Scientist: We have a nanobody against the protein with UniProt accession C3NG28, possibly just one domain of it.

The target sequence is: MLIIIRPSGEIALKSPRSRRNFEHTLANNIRSVIKEGKIWRSQGVLFLEVNDNNKNIEELSKVFGIASFSPVMSIKSYNNNLEDIINKAKEVFAEIVKGKIFSVRAKRIGSHNFTSLDVQRKVGEALYPFSRGVNLENPEVEVFIEIRNDVAYFYYKIIKGPRGLPVGVAGKTVVLFSGGIDSPVATWMMMKRGSIPVILNFNLGGSVHRKFVLEELSVLRKWSGGHKLKLFIVNGTDVLIKLSQIEKRNRVVMLKRVMYKVAERLCDKANAKSITTGESLSQVSSQTMTNLYVTEYGIKYPIFRPLIGFDKEEIVELARKIGTYEYSIKLPEYCAISTKARTSVELDEVLKDEENLNIDYEKVLENSEVIEI

The starting design is: EVQLVESGGGLVQPGGSLRLSCAASGFTFSRYYMSWVRQAPGKGLEWIGRIYTSGDTDYNPSLKSLVTISRDNSKNTLYLQMNSLRAEDTATYYCARWGRYFSDAFDIWGQGTTVTVSS

The predicted pose of the binder on its target:
């Protein structure tokens, strides 16, 4: 089975050198996901030759950088012979248009002794006897002919990809991954921009927490373009014990500051240039403008919050689409960072508590469990 | 009034065993997770482990082979069994209640019971 793969429009807008690099990365990611296929680039698209099965279609639908793809039939080495194109179109499309109102779309790349309109008219005439009629504006089925130099391609399916950029083109980000609804969605959004996530989990709920985090990452692994996901699990309970020494109202923000500081050390170790969280503005009391300001104060790496402007229902819709929602809702409440208690902090008080606690962030990271998904 | 009262501490020889108890009152014990925490002289607090309402346990990896946490919900009592004790296990041992959220973790503490392991 031959498939035409159309890169995301954003890739097509790059300079010629950058476009080639992004297309090469996309091809490598597809090759990593689709093990036994041949893939090559040609004039702004990718071609994939692979065995016909539903698994390959499903896997392609999750490769960032793909706008769409189509299984095709083809005629090779035709000699500007429009009749060969018409005859093949009847072979491929007769059953597809049978009893239906249809339209024909044609596209040409290269030099030919006929126009795209000639192809549309002649193929339309040849298919009409099988059909119930033609409607160019509102057909029941649309068939496509794409002529690239001396090869004509025939398709009637256009399968949507996830768009975005190929995973790997945008460097690494350390994701603070609680395993609730939001952090898997934030991870997915960073992958959509071509970033490789390095996962940092503060385990607050023991083996149950670990189980659901691993299940969510197995889902996210299907979207990673064949890149493995590296998980660092830190024992969050040791940190919570130390935090029991400070005022309750400061504990949530202080825990987040500890997470950010451990994430800084992981950025150094993993050569990542940012920290990503699933935080949304005002979703909970610890995520007010003032509390977020205190939480990130003095952190050396940029903090990316891809969900900062998102409504909770929008996040849930994405989580369902991604496939992580069903695992996230099973996570016990004691595994979550958020609290229903009101949180109000002052920067100077938090910094003084932090100095007095004197947590060894390097040692916290060194004691982590490391897993590759 | 919510209370946790530890007992069973004392002097023990190296290699010995000791069982600590924590009597809970003033709340529905069976609905709360519970923890043991210790503090050696001049040192910080060290988490020992946690027991869930189901009876499942989660331990500090450095202590996992040395301790067993259990609970008897009919007696409102939390237990810590310690084996093969060493001088470095000399500490004040606390039981603590784990609230429903992590911000409520360790919301109630006992007064502690002292264990001395003489070498």
């Amino acid at each position: 089975m031959l498939i035409i793969i159309r890169p995301s429009g954003e890739i097509a807008l790059k300079s010629p050198r950058s476009r080639r690099n992004f297309e090469h990365t996309l091809a490598n990611n597809i090759r990593s996901v689709i093990k036994e296929g041949k893939i090559w680039r040609s004039q702004g698209v990718l071609f994939l030759e692979v065995n016909d099965n539903n698994k390959n279609i499903e896997e392609l639908s999750k490769v960032f950088g793909i706008a769409s793809f189509s299984p095709v039939m083809s005629i090779k080495s035709y000699n500007n012979n429009l009749e060969d194109i018409i005859n093949k179109a009847k072979e491929v499309f007769a059953e597809i248009v049978k009893g239906k109102i249809f339209s024909v779309r044609a596209k040409r790349i290269g030099s030919h002794n006929f126009t795209s309109l000639d192809v549309q008219r002649k193929v339309g005439e040849a298919l009409y006897p099988f059909s119930r009629g033609v409607n160019l504006e509102n057909p029941e089925v649309e068939v496509f002919i794409e002529i690239r130099n001396d090869v004509a391609y025939f398709y009637y399916k256009i399968i949507k990809g996830p768009r975005g950029l190929p995973v790997g083109v945008a460097g690494k980000t350390v994701v603070l991954f609680s395993g609730g609804i939001d952090s898997p969605v934030a991870t997915w959004m960073m992958m959509k921009r071509g970033s490789i996530p390095v996962i940092l989990n503060f385990n607050l709920g023991g083996s149950v927490h670990r189980k659901f985090v691993l299940e969510e990452l197995s889902v996210l692994r299907k979207w990673s373009g064949g890149h493995k996901l590296k998980l660092f699990i830190v024992n969050g309970t040791d940190v919570l014990i130390k935090l029991s020494q400070i005022e309750k109202r400061n504990r949530v923000v202080m825990l987040k500051r500890v997470m950010y500081k451990v994430a800084e050390r992981l950025c150094d170790k993993a050569n990542a240039k940012s920290i990503t969280t699933g935080e949304s503005l005002s979703q909970v009391s610890s995520q007010t403008m003032t509390n977020l300001y205190v939480t990130e104060y003095g952190i050396k790496y940029p903090i990316f919050r891809p969900l900062i402007g998102f409504d909770k229902e929008e996040i849930v819709e994405l989580a369902r689409k991604i496939g992580t929602y069903e695992y996230s809702i099973k996570l016990p409440e004691y595994c979550a960072i958020s609290t229903k208690a009101r949180t109000s902090v002052e920067l100077d008080e938090v910094l003084k508590d932090e100095e007095n606690l004197n947590i060894d962030y390097e040692k916290v990271l060194e004691n982590s469990e490391v897993i590759e998904i | 009034e919510v209370q946790l009262v530890e007992s069973g501490g004392g002097l023990v020889q190296p290699g010995g065993s000791l069982r600590l108890s924590c009597a809970a009152s003033g709340f529905t014990f069976s609905r709360y997770y519970m923890s043991w925490v210790r503090q050696a002289p001049g040192k910080g607090l060290e988490w020992i482990g946690r027991i869930y309402t189901s009876g499942d346990t989660d331990y500090n990896p450095s202590l996992k082979s040395l301790v067993t946490i259990s609970r008897d919900n009919s007696k409102n009592t939390l237990y810590l069994q310690m084996n093969s004790l060493r001088a470095e296990d000399t500490a004040t041992y606390y039981c603590a209640r784990w609230g429903r959220y992590f911000s409520d973790a360790f919301d109630i503490w006992g007064q502690g019971t002292t264990v001395t392991v003489s070498s």

How does it sit?

Colleague: All structures and binding effects here are computational predictions, not experimental measurements. Numbering runs sequentially along each chain, and at this interface residues above 200 are the target's, lower ones the binder's. In CDR3, W98, F102 and F106 cover a hydrophobic helical surface comprising L240, I241, V252 and L255, while R100 and D104 form salt bridges with E333 and K248. CDR2 lies along the L204–G206 loop, and framework W47 rests against T237 and I241.

Scientist: What happens with S54E in CDR2 and F102L in CDR3?

Colleague: Predicted affinity decreases sharply, so both are dropped. S54 has no stable partner, whereas F102 nestles among L240, V252, L255, A336 and I337. The variant cannot be placed reliably, so its contacts offer no explanation.

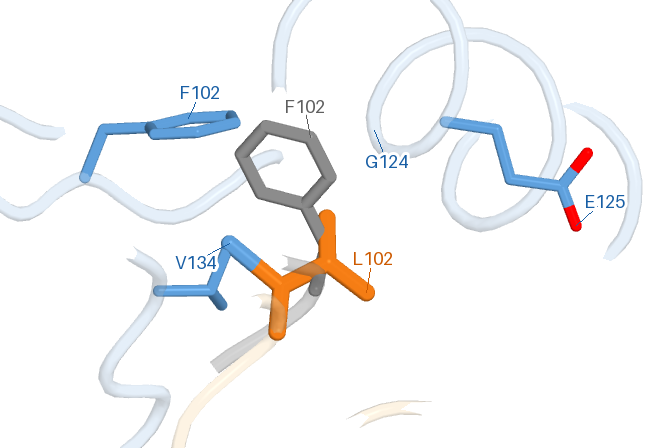
F102L is shown with the old binder overlaid on the new pose, the old side chain gray, the new one orange, and the target's own F102, G124, E125 and V134 blue. Only one of the repeated predictions is pictured each time, with dashes for its possible hydrogen bonds; the discussion ignores those that don't recur across predictions.

Scientist: And F102L with D56T in CDR2 and A105M in CDR3?

Colleague: Predicted affinity is about the same, and the parent sequence stays. L102 loses A336 and I337 but gains a backbone hydrogen bond with S338. M105 presses against L240, which alanine only grazes, and its backbone bonds to R251. Position 56 stays unengaged. Gains and losses may cancel.

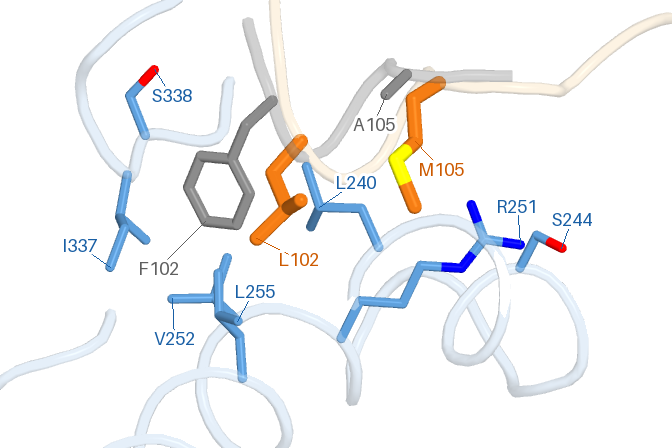
F102L and A105M appear with target L240, R251, V252, L255 and S338.

Scientist: Suppose F102L and A105M come with D58Y in CDR2 instead.

Colleague: Predicted affinity increases, making this the parent sequence. D58 meets only G206, but tyrosine stretches along N203 to G206 and hydrogen-bonds to the N203 backbone. L102 again bonds to S338, and M105 touches L240 and L243. Glycines leave backbone exposed for a flat ring, so tyrosine plausibly helps, though this step does not isolate it.

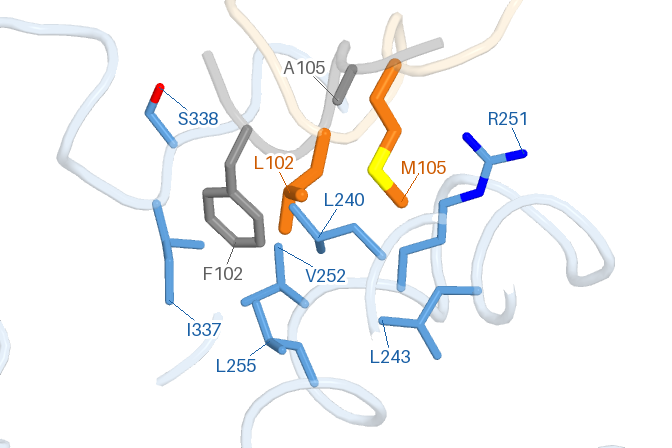
F102L and A105M are drawn beside target L240, L243, V252 and S338.

Scientist: What about Y58L with the CDR3 changes Y101Q and S103V?

Colleague: They are expected to reduce affinity greatly and are not kept. In the parent sequence, Y58 covers the glycine loop, Y101 lies along S338 to K340, and S103 meets K248. Removing both rings may cost too much surface, but no dependable pose supports that inference.

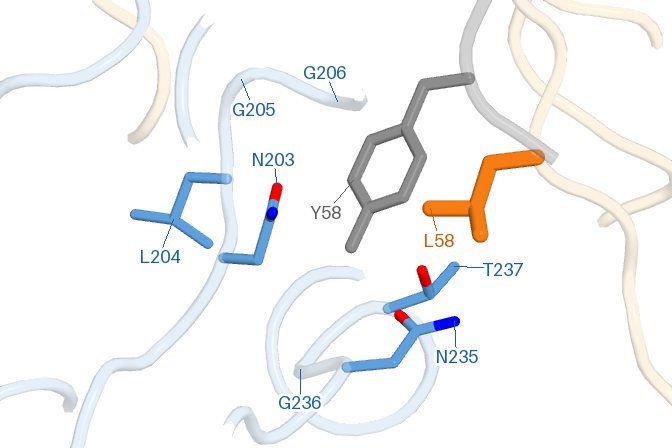
Y58L is shown with target N203 to G206 and N235 to T237.

Scientist: How do D56Y, the reversion Y58D and I108S at the end of CDR3 fare?

Colleague: Predicted affinity decreases, so the parent sequence stands. Y56 gains a hydrogen bond to S207, but D58 retreats to G206 alone, and R100 loses its salt bridge with E333. Neither residue at 108 engages the target. Reduced loop coverage may contribute.

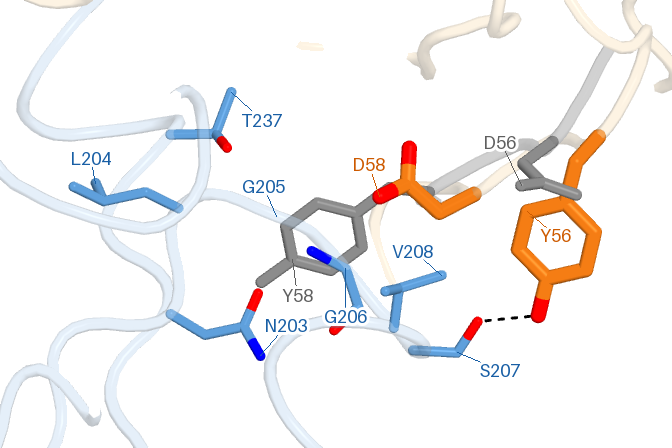
Y58D and D56Y appear with target N203 to V208.

Scientist: What does M105L do alone?

Colleague: It leaves predicted affinity essentially unchanged and is not adopted. Leucine keeps L240 and gives up L243, suggesting that methionine's extra reach matters little.

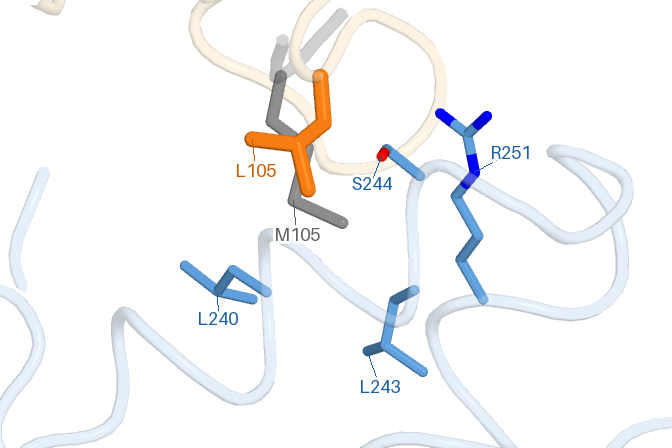
M105L is drawn with target L240, L243, S244 and R251.

Scientist: And M105L together with I108S and the framework change N60D?

Colleague: Predicted affinity increases greatly, and all three enter the parent sequence. L105 contacts L240 and I241, D60 loses asparagine's faint contact with D238, and S108 has no steady partner. The pose also shifts: Y33 in CDR1 gains G205 and a backbone hydrogen bond to Y334, R50 meets T237, and Y58 leaves N203. That repositioning may explain the gain, but no single change can be credited.

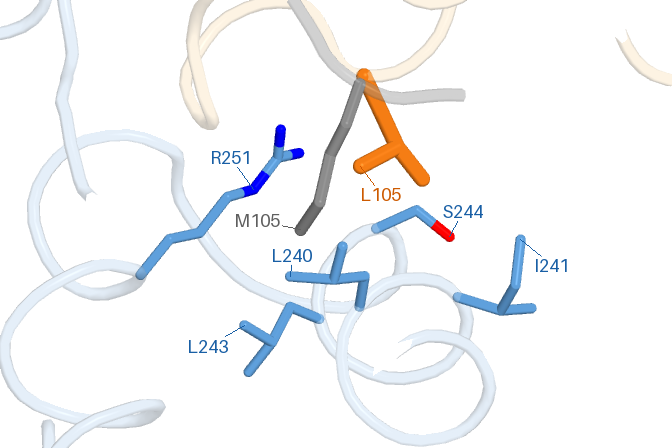
M105L is shown among target L240, I241, L243 and S244.

Scientist: What follows from R50Y in CDR2, with R100V and S103L?

Colleague: A large decrease in predicted affinity, so none is retained. Y50 trades arginine's hydrogen bond to the L204 backbone for bonds to N235 and D238. V100 cannot form the E333 salt bridge. L103 reaches L240, V252 and L255 but forfeits serine's bonds to T339 and K340. The added hydrophobic contact apparently cannot replace the lost polar interactions.

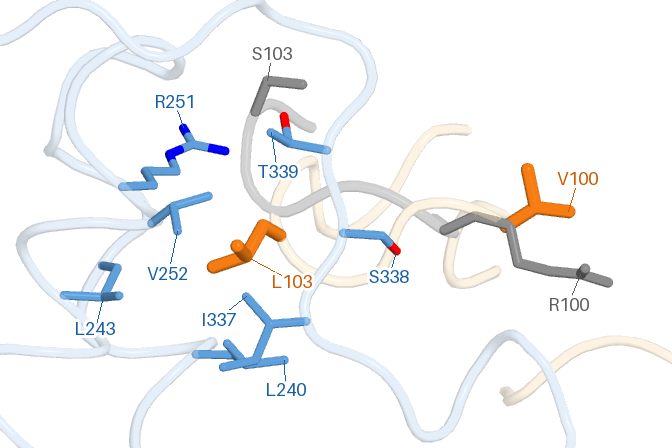
S103L and R100V appear with target L240, R251, S338 and T339, the old binder overlaid on the new pose.

Scientist: How about the neighbouring changes L102I and S103E?

Colleague: Predicted affinity holds roughly level, leaving the parent sequence in place. I102 keeps L255 but exchanges R251, V252 and S338 for Y334 and I337. E103 preserves serine's hydrogen bonds to R251, T339 and K340, which may keep the loop seated.

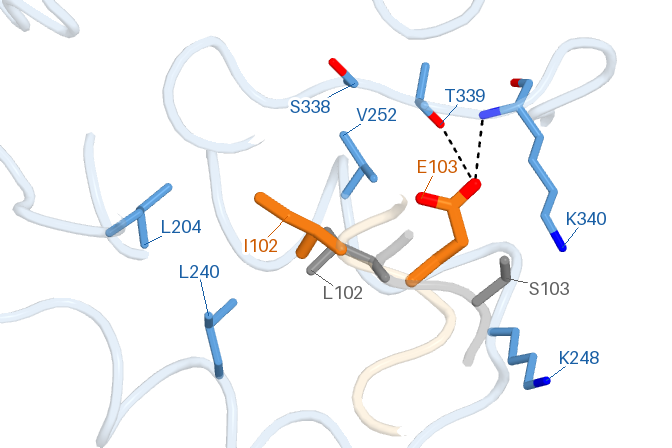
S103E and L102I are drawn with target K248, V252, T339 and K340.

Scientist: And L102I with Y58H and, in CDR3, G99S?

Colleague: This step is expected to reduce affinity sharply and is discarded. Since the shift, Y58 rests against N235, T237 and D238, hydrogen-bonding to D238, while G99 just brushes Y334. Histidine may not reach as far, or serine may constrain the loop, but the variant's placement is too uncertain to tell.

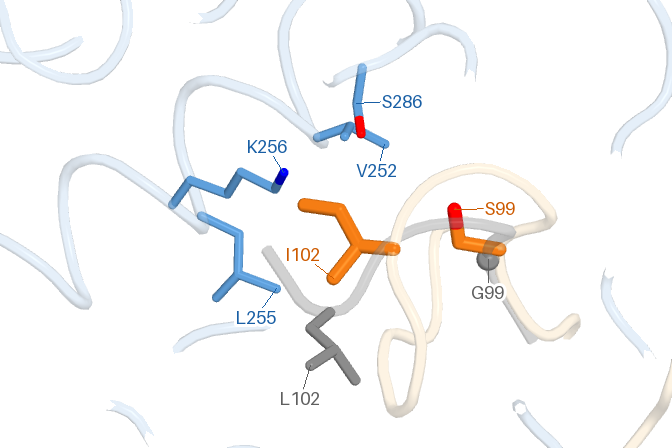
L102I and G99S are shown with target V252, L255, K256 and S286, the old binder overlaid on the new pose.

Scientist: What about S103E by itself?

Colleague: Little changes in predicted affinity, so serine stays. Glutamate retains the K248 contact and the bonds to R251, T339 and K340, adding one to the A341 backbone. Hydrogen bonding seems to matter more here than charge.

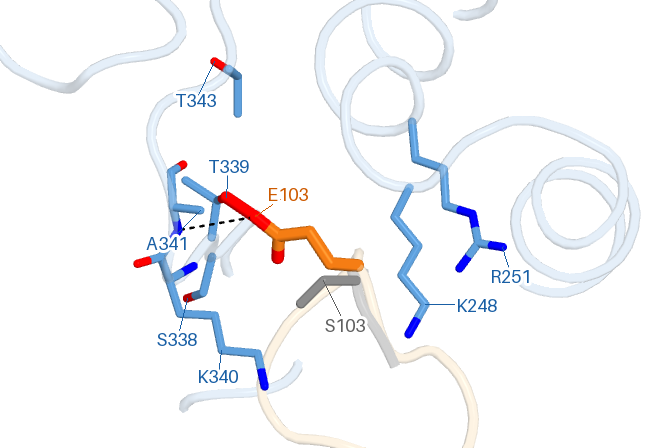
S103E appears with target K248, R251, T339, K340 and A341.

Scientist: What does S54V do?

Colleague: It is expected to enhance affinity slightly and joins the parent sequence. In the shifted pose, S54 hydrogen-bonds to S207, whereas valine leans against V208. A small hydrophobic contact may be worth a little more than a hydrogen bond that competes with water.

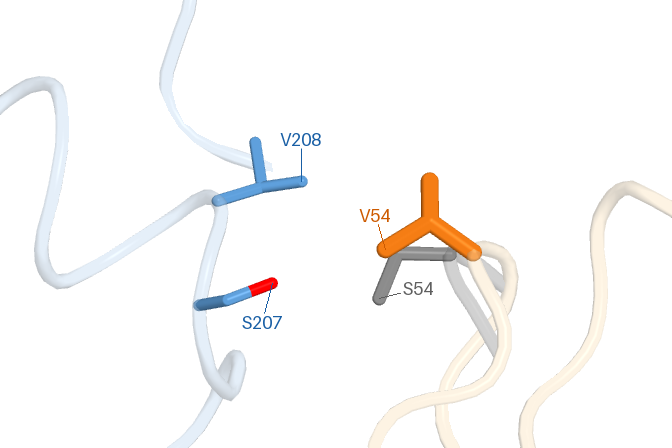
S54V is drawn beside target S207 and V208.

Scientist: And the conservative set Y52F, D56N and D104E?

Colleague: Predicted affinity decreases steeply, and the set is rejected. In the parent sequence, Y52 hydrogen-bonds to N235 and T237, D56 bonds to S207, and D104 pairs with K248. Losing a hydroxyl, removing a charge or lengthening a side chain could each disturb these, but without a trustworthy pose the cause is unresolved.

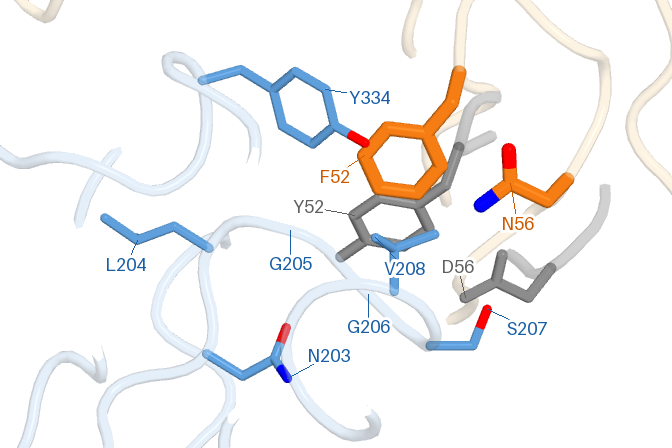
Y52F and D56N are shown with target N203 to V208 and Y334.

Scientist: What happens with Y58S and L105F?

Colleague: They are expected to reduce affinity, so neither is kept. S58 bonds to N235 but abandons T237 and D238. F105 adds S244 to L240 and I241, while Y33 and W98 lose their backbone bonds to Y334. Either the missing ring at 58 or the extra bulk at 105 could be responsible.

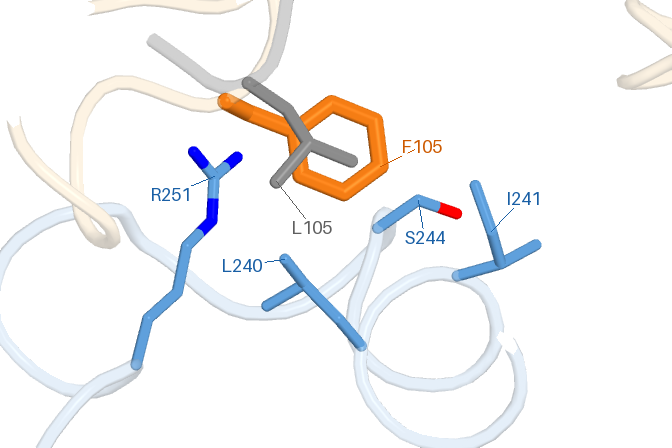
L105F appears with target L240, I241, S244 and R251.

Scientist: Which design comes out best overall?

Colleague: The one carrying S54V, D58Y, N60D, F102L, A105L and I108S. Its predicted affinity is far above the start's, and its interface is modelled with confidence.

Its sequence is: EVQLVESGGGLVQPGGSLRLSCAASGFTFSRYYMSWVRQAPGKGLEWIGRIYTVGDTYYDPSLKSLVTISRDNSKNTLYLQMNSLRAEDTATYYCARWGRYLSDLFDSWGQGTTVTVSS

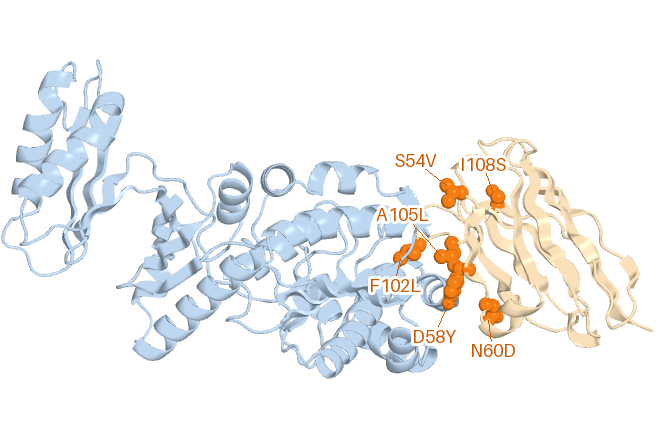
The whole final complex is shown with the target pale blue, the binder pale orange and side chains that differ from the start as orange spheres.

Scientist: So what does this target want from a binder?

Colleague: The predictions favor a hydrophobic centre with polar edges. W47, W98, L105 and F106 cover the helix bearing L240 and I241, and L102 reaches V252 and L255. CDR2 suits tyrosines at 52 and 58, which supply both rings and hydrogen bonds, with D56 against S207 and a slight preference for valine at 54. In CDR3, R100 and D104 match E333 and K248, Y101 lines S338 to K340, and 103 accepts a hydrogen-bonding serine or glutamate. Isoleucine at 102 and methionine at 105 look tolerable in some backgrounds. D60 and S108 accompany the favored pose without steady contacts.

The predictions argue against shrinking Y58, replacing the polar anchors with hydrophobic residues, or assuming conservative changes are harmless, although each warning rests on changes made in combination.